The binder covered a stretch of strands and adjoining loops on a DUF1934 domain-containing protein from Coprococcus, a surface that mixed hydrophobic side chains with polar and acidic ones.

Target sequence: MVKNVTVTVVGEQRTSREENNVEPIELVTRGSLHEKDGVFYLKYDEYYEDLEKPARNLLKFDKLGLDLTKKGEVSAAMSFRSGETREAFYSTPVGMMNISILTEGYQLVETEKGLGLVVVYVMDYGNECVSFNVLRITVE

Starting minibinder, 74 residues: MSRKELKREITERINGLLAEIRKLAPEEDYERYYYMFIVLYNMPGSTLLMAVYADILQELLEELRRMKARGEIR

Folding the sequences together gives this model.
């Protein structure tokens, strides 16, 4: 069954684990949710002020992890599995960006109103450029 | 340095690079490079992604300058 839902995406990023008082990036939008055999498929569009076309997001997730595909002016593919390091790929007009993602934690919670997921992860490029991130997605 | 201060500095670097690239690249290509910056700015992990993109833009600018020095562009 496909449901029309409200999607709230909140991202926090830090340049060190000790950094305080970060302002999150927040998106609230409409999307569609489908479930089959304990796997959820979430679709939503992301609009940018200066761009005519949205980024189209597909999230496939269950209790074990999340696969995220972004299509648009930027195409990206990433996978999150707790305790695992995986490569994220971002295609750009000037080449590919390959970013290492270590998933430190992943949790999916079902609530009376919908779903919540949290991903705690570290992005790493060249061992000298790192980002410590928390991604929270609420589907209602 | 805080994430907010770092993101501001990387944004300034990207804007500087894009301005120089615009002088040498076709306008259509410049528009795609600029739109990529806007998308990355709004993504989770934006500060790191923008830093990586800035390095890519630096390499692009250096190649464009070499092409100009060789007489392959205006």
């Amino acid at each position: 069954m496909v449901k029309n839902v409200t999607v709230t995406v909140v991202g926090e990023q830090r340049t060190s684990r000790e950094e305080n008082n970060v302002e999150p990036i927040e998106l609230v939008t409409r999307g569609s949710l489908h479930e089959k055999d304990g796997v959820f498929y979430l679709k939503y569009d992301e609009y940018y002020e200066d761009l005519e076309k949205p980024a189209r997001n597909l999230l496939k997730f269950d209790k074990l992890g999340l696969d995220l595909t972004k299509k648009g002016e930027v195409s990206a593919a990433m996978s999150f599995r707790s305790g695992e390091t995986r490569e994220a790929f971002y295609s750009t007009p000037v080449g590919m960006m390959n970013i290492s993602i270590l998933t430190e934690g992943y949790q999916l919670v079902e609530t009376e109103k919908g779903l919540g997921l949290v991903v705690v992860y570290v992005m790493d490029y060249g061992n000298e450029c790192v980002s410590f991130n928390v991604l929270r997605i609420t589907v209602e | 340095m805080s994430r907010k201060e770092l993101k501001r500095e990387i944004t300034e670097r990207i804007n500087g690079l894009l301005a120089e690239i615009r002088k040498l690249a076709p306008e259509e290509d410049y528009e795609r490079y600029y739109y990529m910056f806007i998308v990355l700015y709004n993504m989770p992990g934006s500060t790191l992604l923008m830093a990586v993109y800035a390095d890519i833009l630096q390499e692009l600018l250096e190649e464009l300058r070499r092409m100009k020095a060789r007489g392959e562009i205006r």

Every structure and every effect on binding described here was computed, and none was measured.

The first candidate carried L49R in the binder's third helix, and predicted binding was far weaker than for the starting design, the initial incumbent. The leucine had rested against target residues Y90, M97, I99 and M123. With arginine there was no reliable pose, probably because a charge was hard to bury among them.

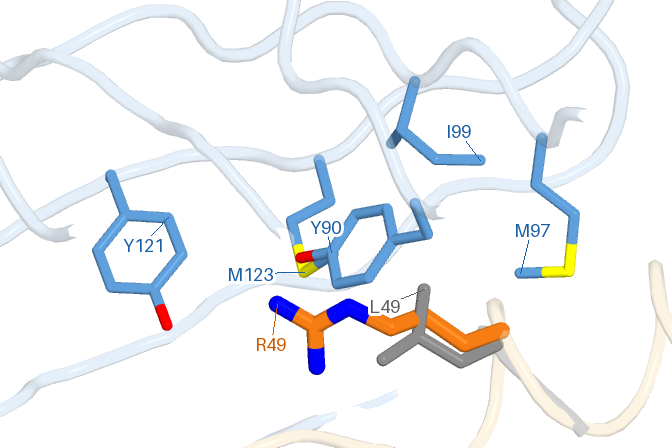
L49R laid onto the earlier pose, with the old side chain gray, the new one orange and target Y90, M97, I99, Y121 and M123 blue. Each close-up shows one of several predicted models, with close polar atoms joined by dashes; the text goes by what most predictions agree on, which may be fewer bonds.

M1S together with L49M lowered computed binding. Binder M1 had only grazed target T15, so the change in the hydrophobic patch was the likelier cause, although the mutations were not separated and the modelled complex was uncertain.

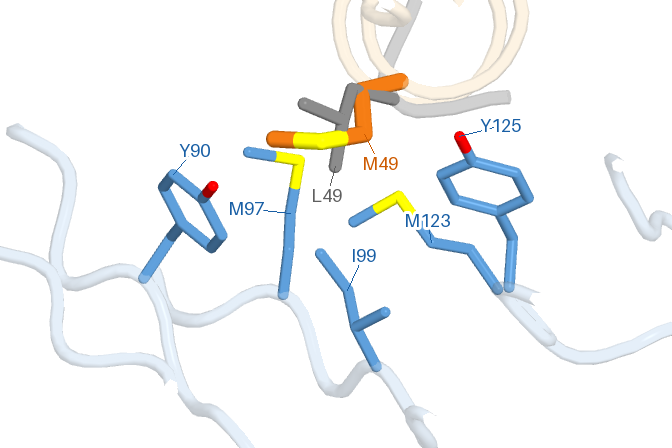
L49M beside target Y90, M97, I99, M123 and Y125.

The pair V39P and N42H, in helix 2, was predicted to be strongly deleterious. Both original residues had touched target Y48, and the valine also met V74. The candidate could not be placed with confidence. Proline may have distorted the helix, but a cost from histidine could not be excluded.

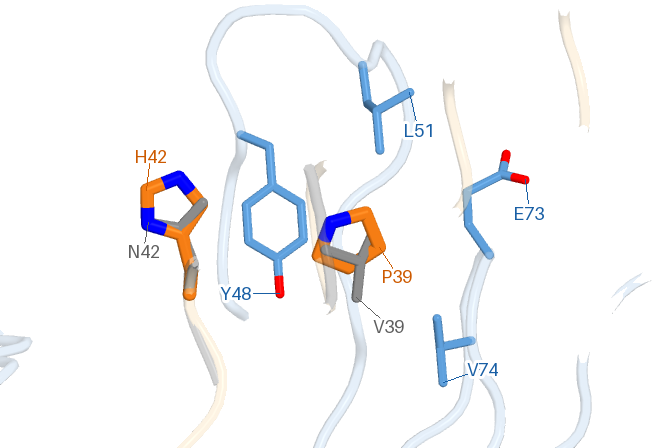
V39P and N42H near target Y48, L51, E73 and V74.

With L48P, computed binding fell sharply. The leucine had reached across target I99, M123, C129, V130 and S131. Proline, which lacks both that reach and a backbone hydrogen-bond donor, left no dependable pose.

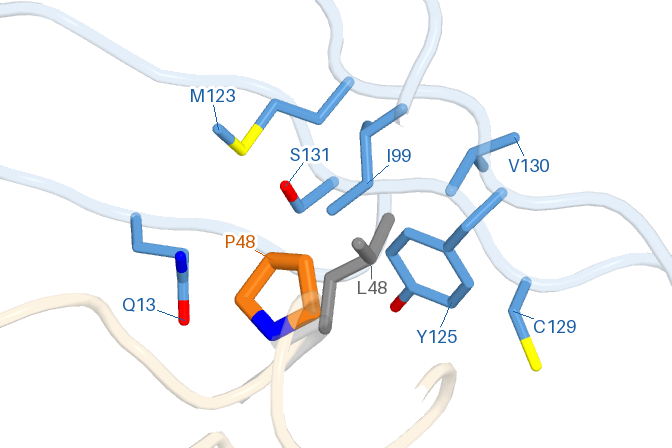
L48P among target I99, M123, C129, V130 and S131.

Combining R3S with Y35F made predicted binding stronger. In helix 1, serine gave up arginine's packing against target Q13 and T15, kept the hydrogen bonds to Q13 and E19, and added another to E19. Binder M1 also gained a backbone hydrogen bond to target T15. Phenylalanine lay against target L51 as tyrosine had. The new polar contacts may have helped, though neither mutation was isolated, and both entered the incumbent.

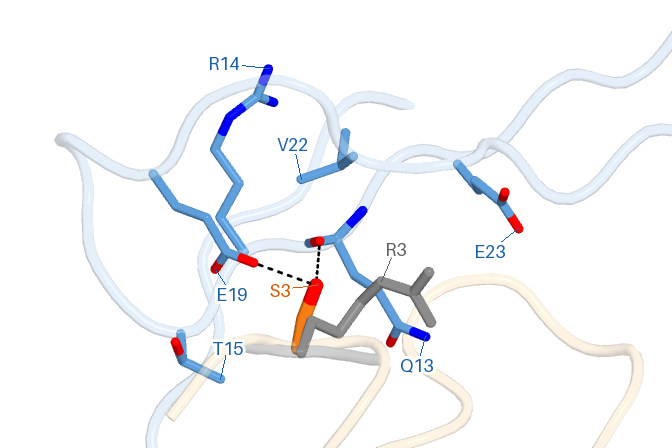
R3S beside target Q13, R14, T15 and E19.

K4P was predicted to be beneficial and was carried forward. Lysine's salt bridge to target E23 gave way to proline packing against N21 and E23, while binder S3 lost a hydrogen bond to E19. Those contacts alone did not explain the gain. Proline is often comfortable at the start of a helix and may have steadied this one.

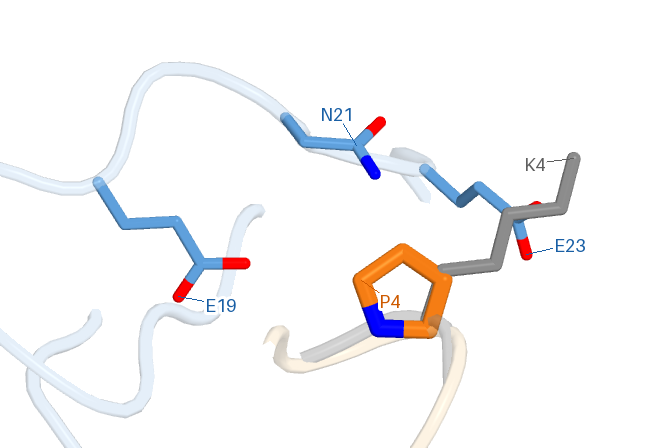
K4P near target E19, N21 and E23.

L49A sent computed binding far below the incumbent's. No trustworthy pose emerged, presumably because a methyl group could not fill the space that leucine had occupied among target Y90, M97, I99 and M123.

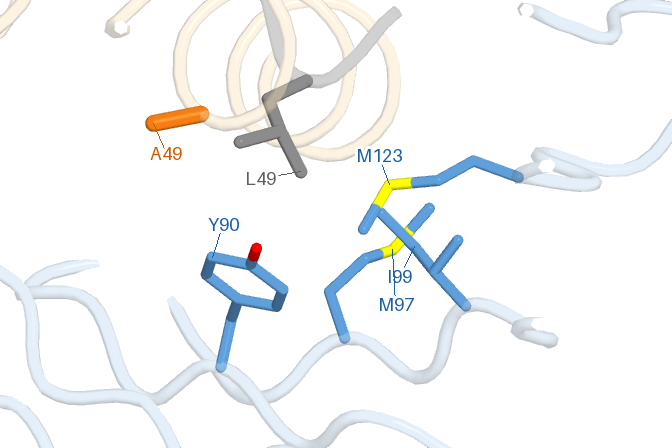
L49A facing target Y90, M97, I99 and M123.

For P4H with F35M, predicted binding was much weaker. Histidine only brushed target E19 and E23, where proline had sat against N21 and E23. Methionine kept the contact with target L51 but lost that with E73. Either loss could have mattered, and a restored hydrogen bond from binder S3 to E19 did not compensate.

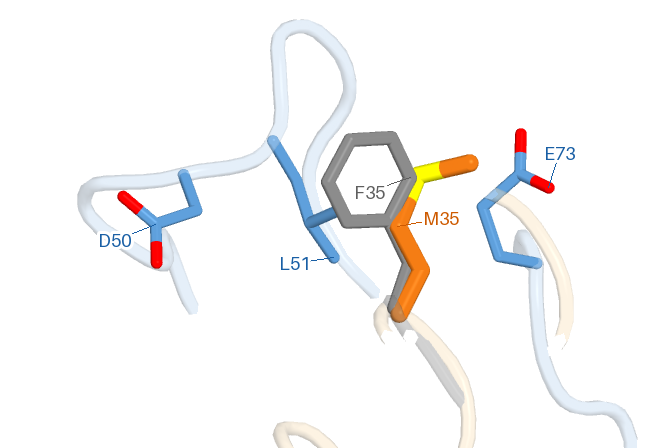
F35M beside target D50, L51 and E73.

A candidate with R8E and V52T was predicted to be highly deleterious, and its placement was unresolved. Arginine had been in glancing contact with target E23, which might repel a glutamate. Valine had packed against target M97 and Y125, where threonine would bring a hydroxyl in place of a methyl group. The share of each was unknown.

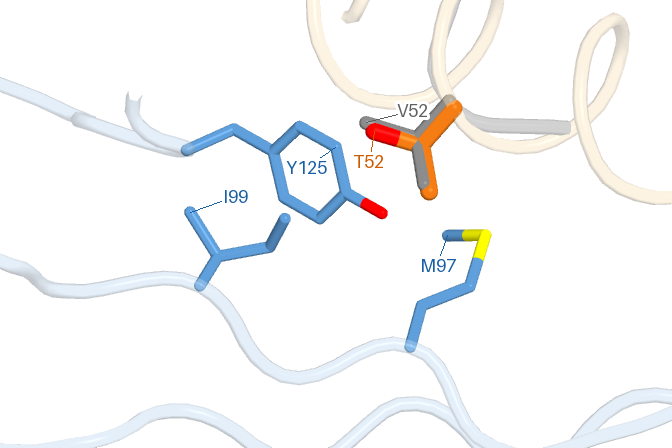
V52T laid onto the earlier pose, near target M97, I99 and Y125.

Computed binding dropped steeply with P44M, in the loop before helix 3. Methionine retained proline's contact with target L135 and added G11, but contacts shifted elsewhere: binder P4 left target E23 and binder R32 left P93, even as S3 gained hydrogen bonds. Proline's rigidity may have helped position the flanking helices.

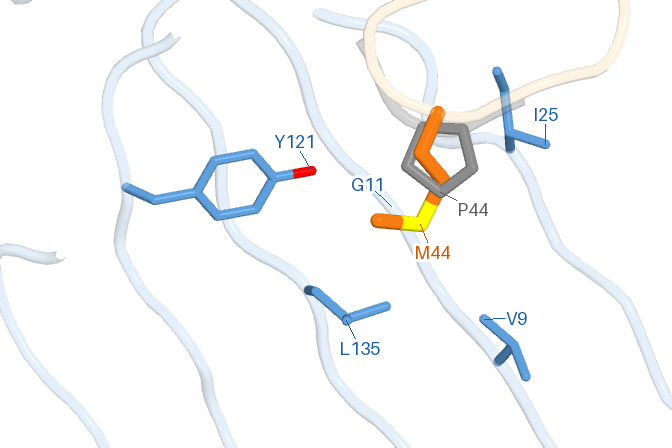
P44M among target V9, G11, I25, Y121 and L135.

T47D and L49P together left predicted binding far weaker. Threonine had hydrogen-bonded to target Q13, and leucine had occupied the patch around Y90 and M123. Without a credible pose, lost packing and a disturbed helix 3 were only plausible explanations, and the part played by aspartate remained open.

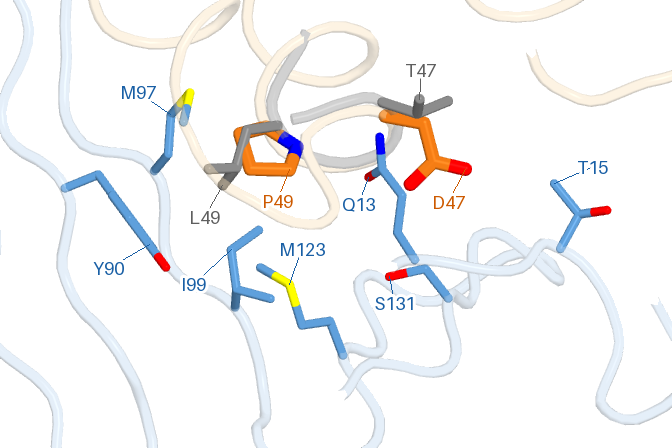
L49P and T47D laid onto the earlier pose, near target Q13, Y90, M97, I99 and M123.

When P4D was tried, computed binding went down. Aspartate touched target V22 and E23 and hydrogen-bonded to the E23 backbone, but lost proline's contact with N21. Binder S3 traded packing against target R14 for hydrogen bonds, and M1 lost its bond to T15. A negative charge may have been poorly suited to this acidic loop.

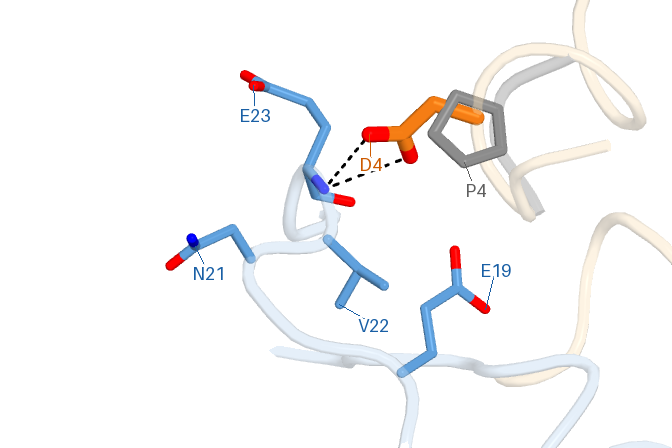
P4D beside target E19, N21, V22 and E23.

P44L was predicted to be severely deleterious. Proline had leaned on target L135, whereas the leucine candidate had no well-defined bound arrangement. As with methionine, a larger hydrophobic side chain seemed unable to replace proline's restraint on the loop.

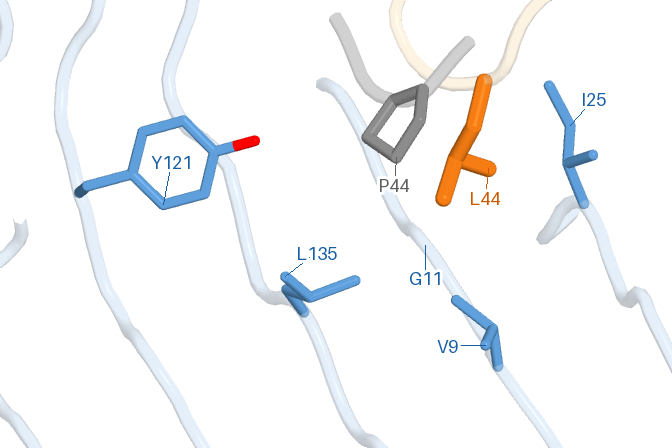
P44L near target V9, G11, I25, Y121 and L135.

F35R paired with I56M raised computed binding, and both joined the incumbent. Arginine preserved the packing against target L51 and E73 and added a salt bridge to E73. Methionine kept target V94 and M97 and also reached G95. Elsewhere, binder R8 formed a salt bridge with target E23, while binder I38 and V39 picked up L51 and E73, respectively. Charge pairing and broader packing could both have contributed.

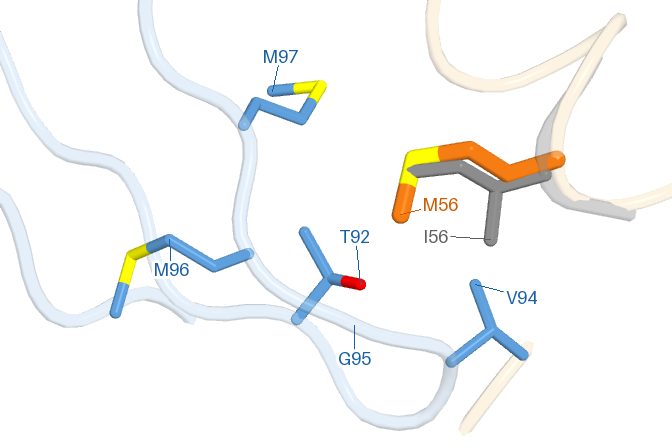
I56M beside target T92, V94, G95, M96 and M97.

With R35D and V52Y, predicted binding became much weaker. Aspartate put a like charge where arginine had paired with target E73, and tyrosine may have been too bulky for valine's place against M97 and Y125. The uncertain model could not distinguish these explanations.

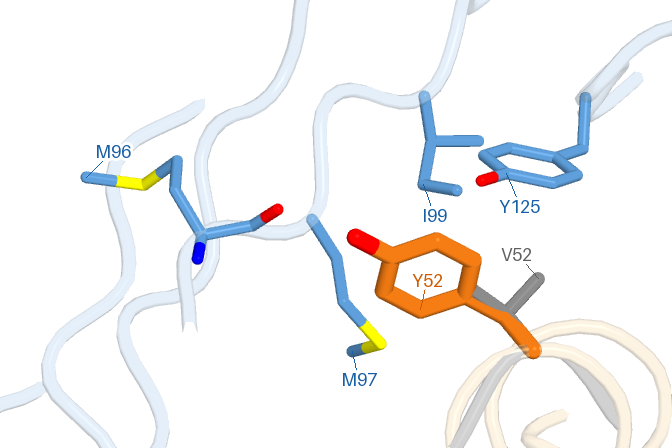
V52Y laid onto the earlier pose, near target M96, M97, I99 and Y125.

S46T, at the start of helix 3, was predicted to be deleterious. Serine had hydrogen-bonded to target Q13 through both backbone and side chain, but threonine made only faint contact, perhaps because its extra methyl group upset the geometry. The salt bridge between binder R8 and target E23 also disappeared.

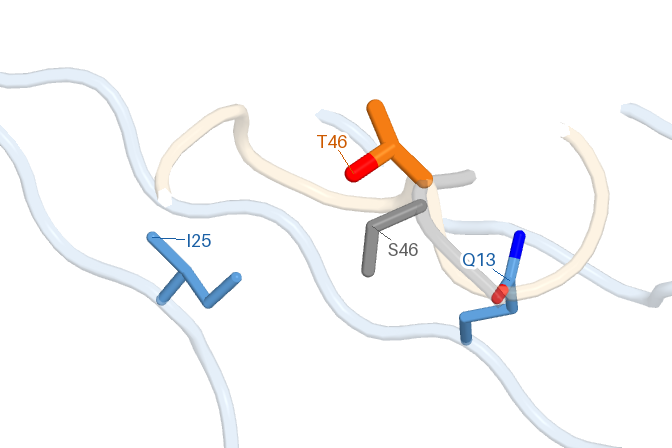
S46T beside target Q13 and I25.

Computed binding went up with M36A in helix 2, and the mutation was kept. Methionine had contacted target V74, T92 and P93, of which alanine retained only P93. However, binder L40 now met V74, Y53 met T92 and L60 met V94, suggesting that the smaller residue let its neighbors settle against the target.

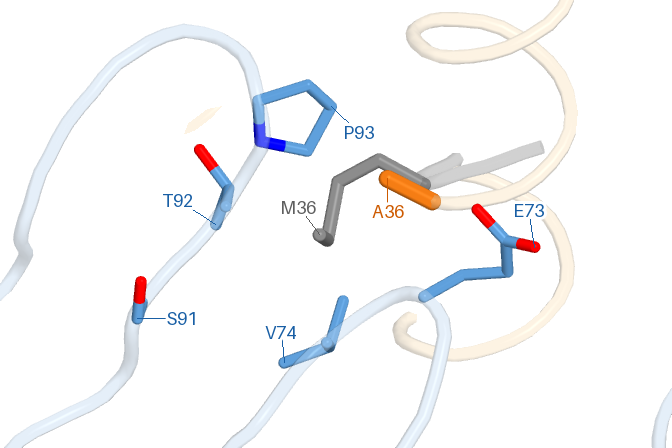
M36A near target E73, V74, S91, T92 and P93.

That candidate ranked best overall. It carried R3S, K4P, Y35R, M36A and I56M relative to the start, and its predicted binding was far stronger, with a confidently modelled interface.

Final sequence: MSSPELKREITERINGLLAEIRKLAPEEDYERYYRAFIVLYNMPGSTLLMAVYADMLQELLEELRRMKARGEIR

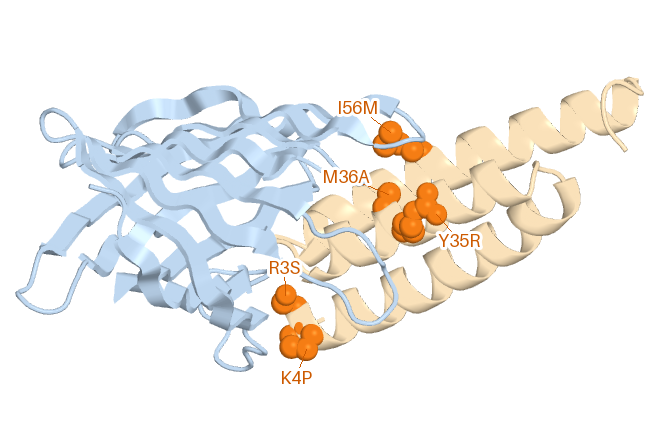
The final complex, with the target pale blue, the binder pale orange and side chains that differ from the start as orange spheres.

The predictions favored a hydrophobic face on binder helix 3, with L48 and L49 over the target patch around Y90, I99 and M123, and V52 and M56 beside M97. Just ahead of these, they favored proline at position 44 and serine at 46, with S46 and T47 hydrogen-bonding to target Q13. Helix 2 did best with a small residue at 36, V39 retained and arginine at 35 facing target E73, while helix 1 did best with S3 and P4 by the acidic loop. The evidence for positions 3, 35, 39, 47, 52 and 56 came only from paired mutations. Changes to avoid were charge or lost bulk at 49, proline at the packing positions of helices 2 and 3, large flexible residues at 44, branching at 46 and, more tentatively, polar or bulky residues at 52 and acidic side chains facing target E23 or E73.